# A minibinder for the Gordonia tail terminator

Target, the tail terminator from Gordonia: MSNDPLADVIAYVEPRLPDCYVADEAPPETAFEKRLPVVLIRDLPGGVDDMPWQSAFGALTEVFAFDVDVYAARREDCRAISRKLRRILAAMILDPNVAARSVTEVVGFARRPDHNKYIVRDGAEYELRRPYVT

Starting binder: MSNDIKIEVEEEDDLVSITFEISKNIEIDVIYHLKNKRFVLLVLVADDDDDDDYLYIIHQSLHDNPEEAIKALEEALKKYLKRR

Modelled complex:
């Protein structure tokens, strides 16, 4: 477990989706279609960033909110990757490196507006809770 | 019409996933971790009425005991079916 939960989540997901480009930043626009399928994992704003270490017992849990996006050329591929990613993220509670005590799908996978008519996009929102890093 | 339950098994790195498609509107996932021999139970349902494109989670739990997982599954399904 590191003090960068986003990096820990990406490191967990990437080897379990070897056919996908998994990152926290989109590839350059000129390379985006060649990299499909793409999975982007990004921070969401959270209200618990200012909880200090040792502020109160029971408040020693870090809450990390993140967004997941799945881009593919075909709807069938996008759906299949989204289902697979959902299972991978649900099982993240079992990974000792992330050390999550809970992983919650806050907003389920749903179709998101396409930026390009040749690209299909699905997305979801997640939260994980884990011990605060000392 | 169709009365077949579809069962799919996938292995991805250290995870073995067993998917039970009970109907077009109900799916059960068991995700087993090969190293620590524990598993996650997911129960997923479609949105009400006309939307069957996407399933959402109504139950998620961690187990190392199949008997406890079966009880959790039964409770989750009973709750869902009573609401409908």

All structures and binding effects here were computed, and none has been tested by experiment.

## Charged contacts and binder loops

The D14A/E21Y/L44E/I57R candidate was predicted to bind far more weakly than the starting design, which served as the lead. A14 and Y21 gave up salt bridges to target R16 and R83. E44 paired with target R86, but R57 put a positive charge beside that same arginine, where isoleucine had packed. Lost charge pairs and repulsion probably outweighed the new bridge.

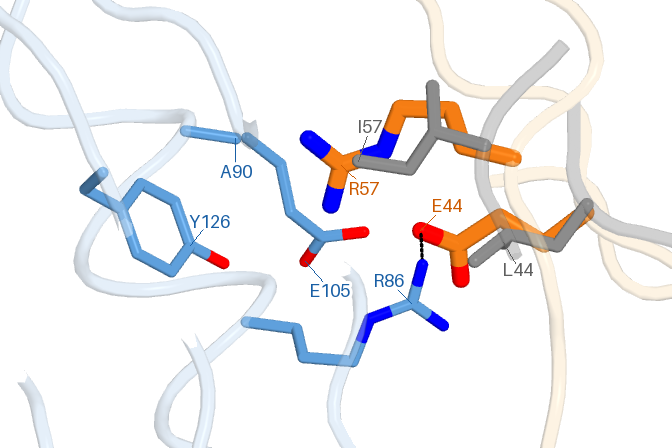
I57R and L44E near target R86 and E105, with old side chains in gray, new ones in orange and target residues in blue. Here and below, any dashes link polar atoms that lie close in one sampled model; only those that persist from model to model count as bonds in the text.

D14N pushed predicted binding downward. Asparagine is about the size of aspartate but uncharged, and the salt bridge from this loop to target R16 shrank to a glancing contact. Binder E21 also lost its bridge to target R83. The charge at position 14 seemed to matter.

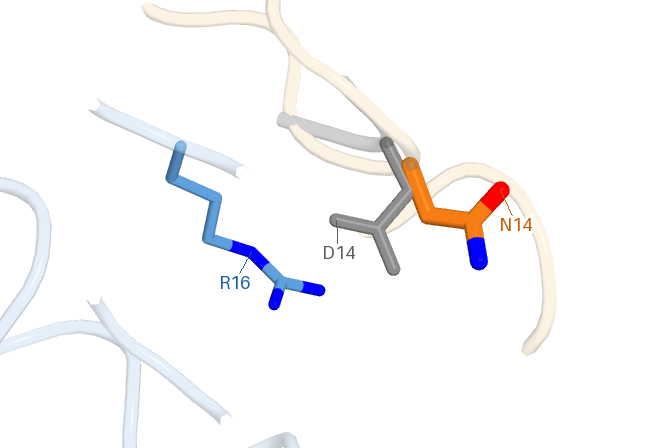
D14N beside target R16.

Y56R was neutral for predicted binding, and the lead was unchanged. Neither side chain at this fifth-strand position kept contact with the target, which probably explained why an added positive charge was tolerated.

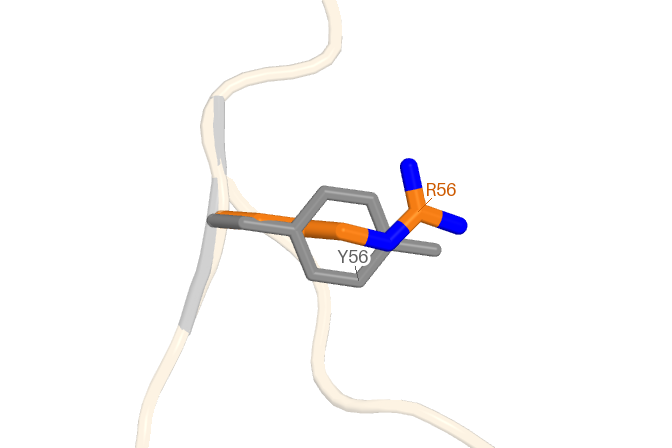
Y56R, with no target residue near enough to draw.

With E8Q/V40M/D52K/D53S, modeled binding was far weaker than the current lead's. V40 had nestled against target A90 and L94, whereas the longer methionine only grazed A90 and I93. S53 lost the aspartate's salt bridge to target R75 and backbone hydrogen bond to R79. Positions 8 and 52 had made only marginal contact. Poorer nonpolar fit and reduced negative charge could both have contributed.

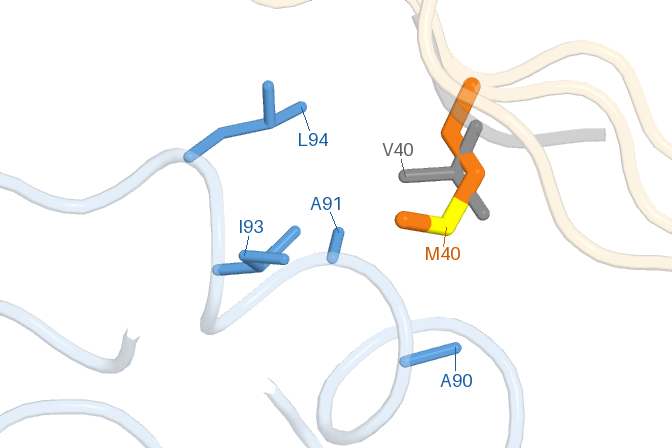
V40M among target A90, A91, I93 and L94.

E12A/D14Y/D52S/Y54N drove expected binding sharply down. A12 and Y14 no longer formed salt bridges with target K84 and R16, and S52 made no lasting contact. Y54 had lain against target F109, A110 and R111 and hydrogen-bonded to D122; asparagine kept little of this. No single replacement could be blamed, though the loss at position 14 echoed D14N.

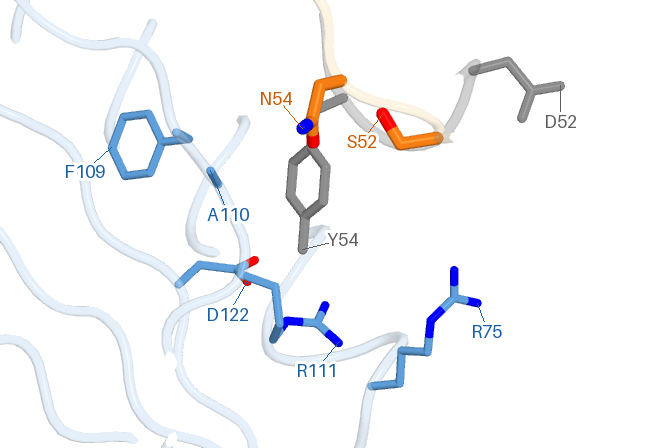
Y54N and D52S near target R75, F109, A110, R111 and D122.

T19I/D52E/Y54D/L55M was favorable for predicted binding and became the current lead. On the second strand, I19 settled against target R87, which threonine had only brushed; the hydrocarbon stem of an arginine can serve as a packing surface. E52 stayed marginal, and M55 kept the backbone hydrogen bond to target R86. D54 surrendered nearly all the tyrosine's contacts, so these were evidently dispensable in this combination. Better packing and a more acidic loop may each have helped.

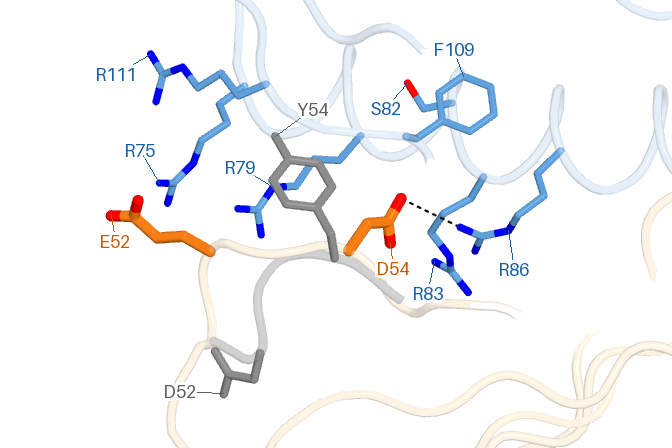
Y54D and D52E near target R75, R79, R83, R86 and F109.

The M55E candidate was computed to bind on par with the current lead and was not adopted. Glutamate formed salt bridges with target R83 and R86, but the backbone hydrogen bond to R86 disappeared, as did the bridge from binder E21 to R83. Gains and losses may have canceled.

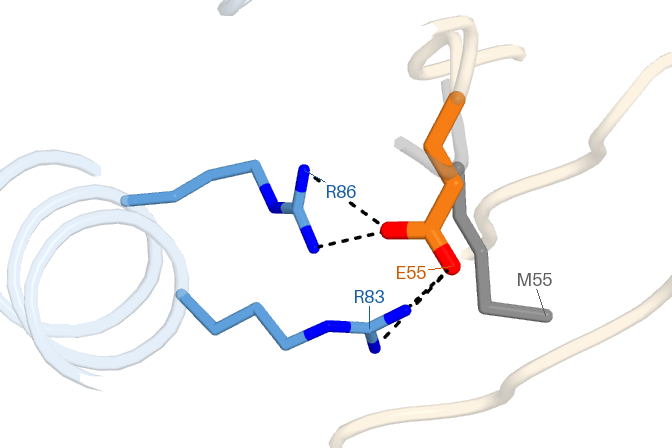
M55E beside target R83 and R86.

M55F left predicted binding about where it was, so methionine stayed. Phenylalanine preserved the hydrogen bond to target R86, which needs only the backbone. This loop position appeared to accept quite different side chains.

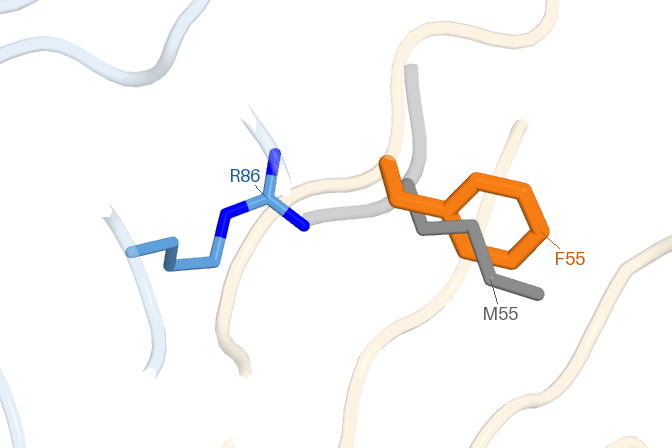
M55F beside target R86.

## The surfaces around target L94 and R87

D13S/N36R/V40A/L62W was strongly unfavorable for predicted binding. In the lead, D13 paired with target R16, N36 hydrogen-bonded to the backbone of target L94, and V40 and L62 together covered target A90, I93 and L94. The candidate could not be placed reliably on the target, so its contacts were unknown. Shrinking one nonpolar side chain while enlarging another may have spoiled the fit.

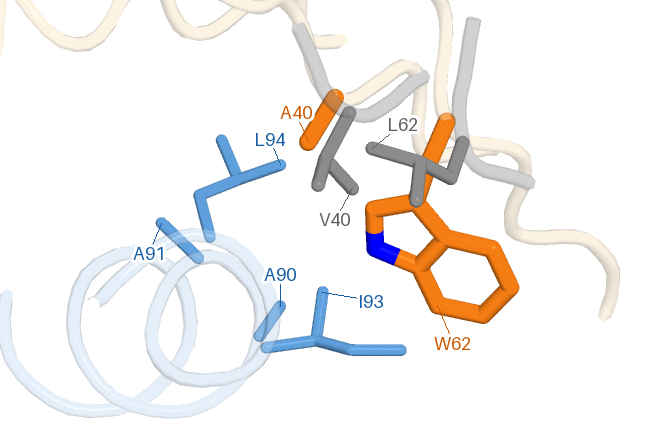
L62W and V40A near target A90, A91, I93 and L94.

For E10W, computed binding was weaker than the current lead's. This first-strand glutamate had formed a salt bridge with target R87, whereas tryptophan leaned against target K84. The new packing apparently did not repay the lost charge pair.

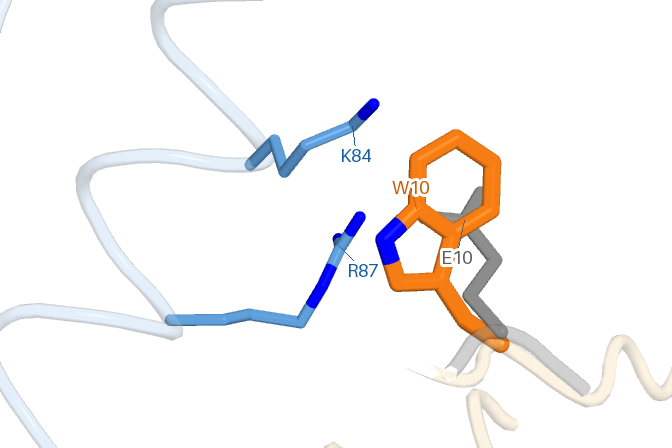
E10W beside target K84 and R87.

I19Q lowered expected binding. Glutamine still rested against target R87 and even added a hydrogen bond to it, while binder E21 lost its bridge to target R83. The contacts did not clearly explain the decline, though a polar amide may cost more to shield from water than isoleucine does.

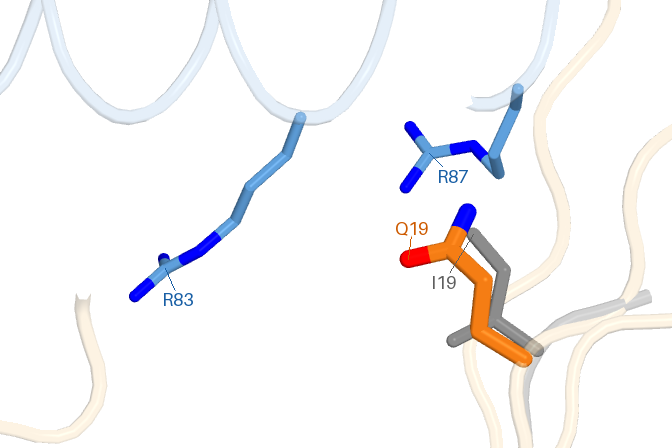
I19Q beside target R83 and R87.

L15M/E21M/E27D/D51E was predicted to be very unfavorable for binding. M15 kept contact with target A91 but traded target R16 for target Y12, and E51 lost a faint contact with target R79. Neither the uncharged M21 nor the shorter D27 retained a salt bridge to target R83. Losing these together was a plausible cause, but the replacements were not separated.

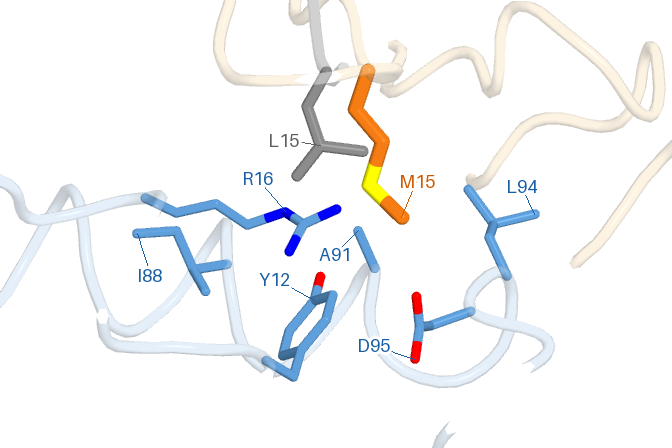
L15M near target Y12, R16, I88, A91 and L94.

The L42N candidate bound more weakly than the current lead in the model. Leucine on the fourth strand had covered target A90, which the smaller, polar asparagine hardly reached. Binder Q60 also lost its hydrogen bond to the backbone of target V103, and L62 its contact with target I93, suggesting that L42 helped seat the neighboring strand.

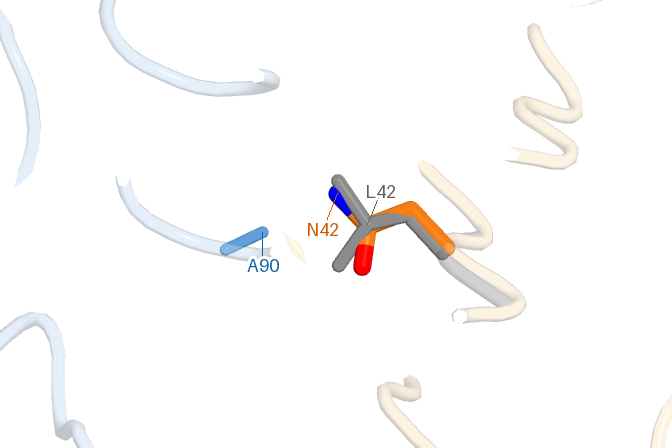
L42N beside target A90.

D29V moved predicted binding essentially nowhere and was not kept. Valine lay against target R87 as aspartate had, so this third-strand position seemed not to need its charge in this lead. The bridge from binder E21 to target R83 vanished again, this time without evident cost.

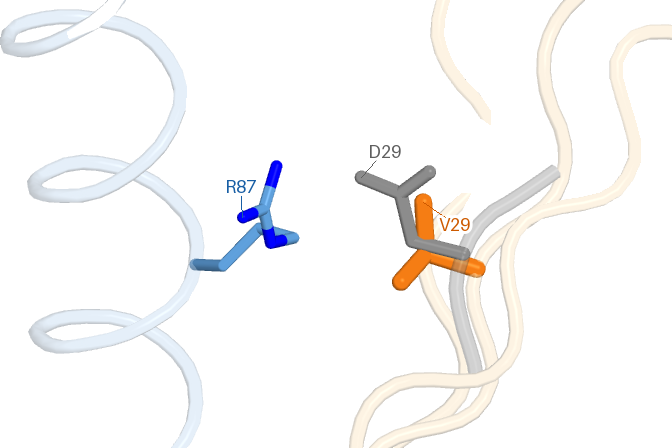
D29V beside target R87.

V40Y was highly unfavorable for modeled binding. Tyrosine touched target A90 and I93 but left L94, and binder L62 lost its hold on target I93. As a lone replacement, it showed how sensitive position 40 was: the large ring probably disturbed a close fit that valine provided.

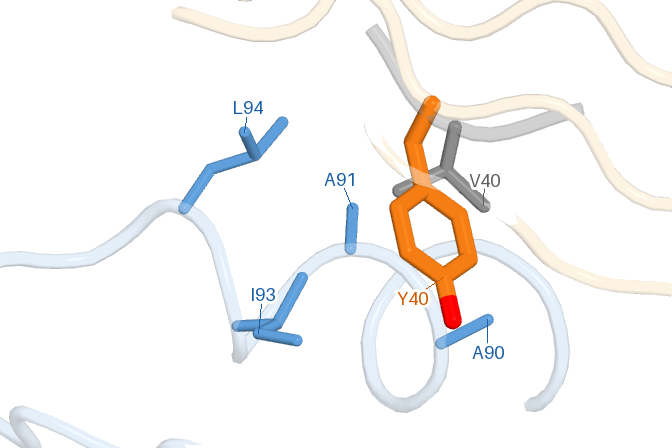
V40Y among target A90, A91, I93 and L94.

## The first strand and the face beside it

The E12Y candidate was predicted to bind more strongly than the current lead and took its place. Glutamate had been resting against target R16 and I88. Tyrosine kept those contacts, extended across target K84 and R87, and hydrogen-bonded to R87. Binder E27 and D29 gained salt bridges to that arginine, while D13 and E21 lost theirs to target R16 and R83. The ring probably suited the nonpolar surface formed by I88 and the stems of the basic side chains.

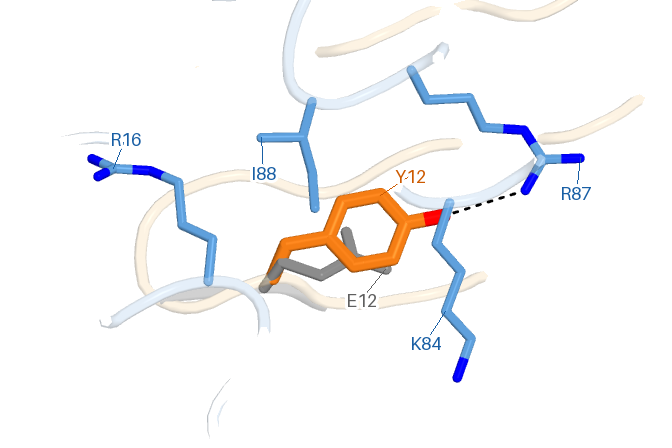
E12Y among target R16, K84, R87 and I88.

E10D/Y12Q/I19Y/D54E sent expected binding steeply downward. The shorter D10 lost the salt bridge to target R87, and Q12 retained only the contact with target R16. Y19 still lay against R87, but E54 lacked the bridge that D54 made to target R79 in this lead. The decline was consistent with the single-replacement results at positions 10 and 12.

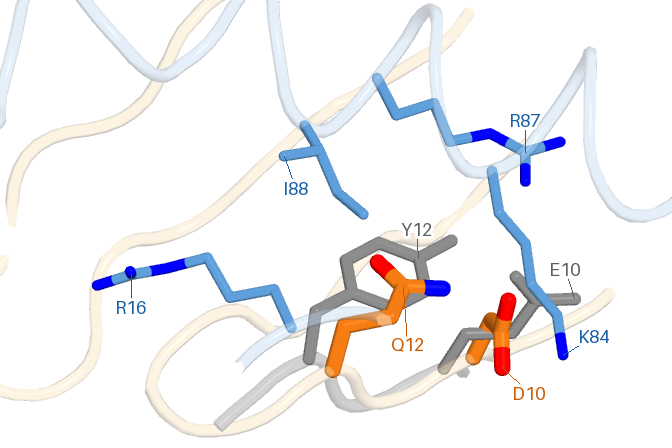
Y12Q and E10D near target R16, K84, R87 and I88.

D13E/I19Y/V40A/L44Y was markedly unfavorable for predicted binding. E13 gained a salt bridge to target R16, Y44 stayed against target R86, and A40 shifted from target A90 toward I93. Y19 hydrogen-bonded to target R87, while binder Y12 lost its own hydrogen bond to that arginine and E10 lost its bridge. Competition around R87 or poorer filling at position 40 may have been responsible.

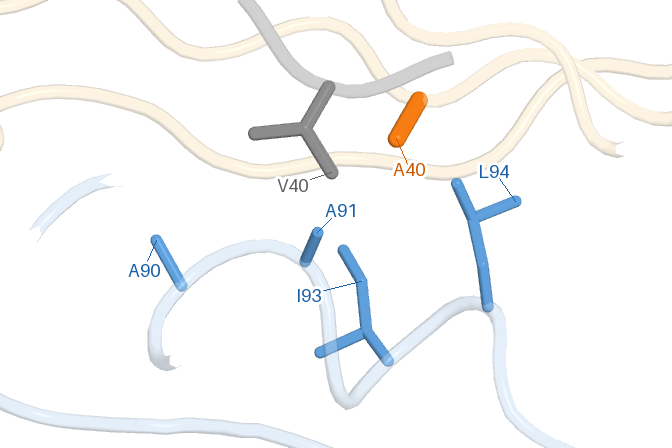
V40A among target A90, A91, I93 and L94.

With I31V, computed binding matched the current lead's closely, and isoleucine was retained. Valine, also branched and nonpolar, kept the third strand's contacts with target R87 and A91. Binder Q60 lost its contact with target A90 at no apparent cost.

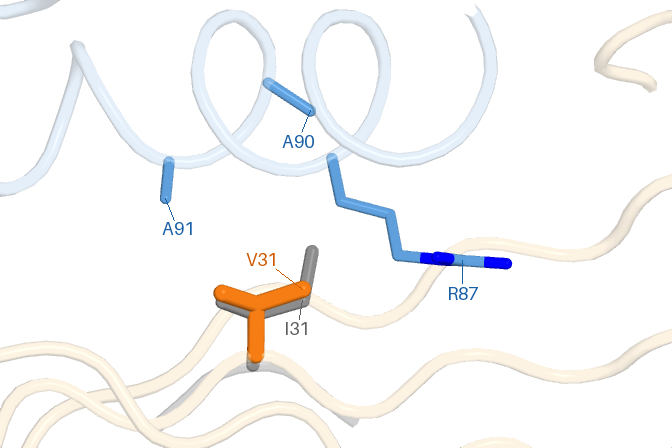
I31V near target R87, A90 and A91.

## The whole interface

The best design carried T19I/D52E/Y54D/L55M and E12Y, and was predicted to bind better than the start, with a confidently modeled interface.

Final binder: MSNDIKIEVEEYDDLVSIIFEISKNIEIDVIYHLKNKRFVLLVLVADDDDDEDDMYIIHQSLHDNPEEAIKALEEALKKYLKRR

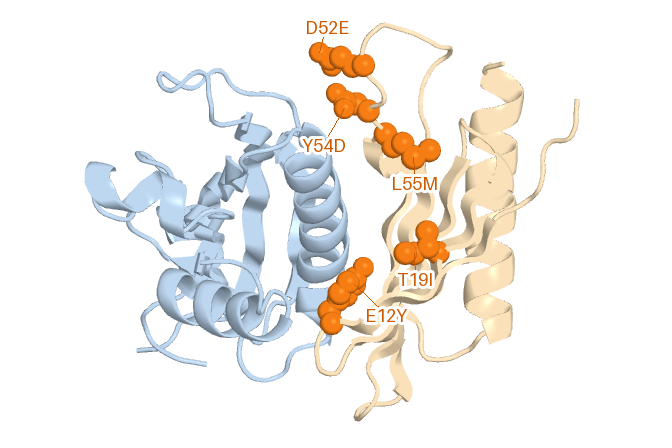
The final complex, with the target in pale blue, the binder in pale orange and side chains that differ from the start as orange spheres.

## What the target wants

The predictions favored a binder sheet lying across the target helix that runs through R83 to L94. At its basic end, they favored acidic partners: binder E10 for target R87 and, nearby, D14 for target R16. Binder E27 and D29 also paired with R87, and D53 and D54 with R83 and R79, though their individual worth was less clear. The same region rewarded packing, with tyrosine preferred at binder position 12 and isoleucine over glutamine at 19.

At the nonpolar patch of target A90, A91, I93 and L94, the models favored aliphatic side chains of fitting size: valine at binder position 40, leucine at 42, and isoleucine or valine at 31. Binder L15 and L62 added packing, while N36 and Q60 hydrogen-bonded to the target backbone. Positions 55 and 56 were tolerant.

The predictions argued against removing the charge at binder position 10 or 14, putting a bulky ring at 40, or making 19 or 42 polar. Evidence from combined replacements also cautioned against shrinking V40, stripping the acids that face target R83, or placing a positive charge beside target R86. An extra salt bridge or hydrogen bond did not by itself ensure better predicted binding.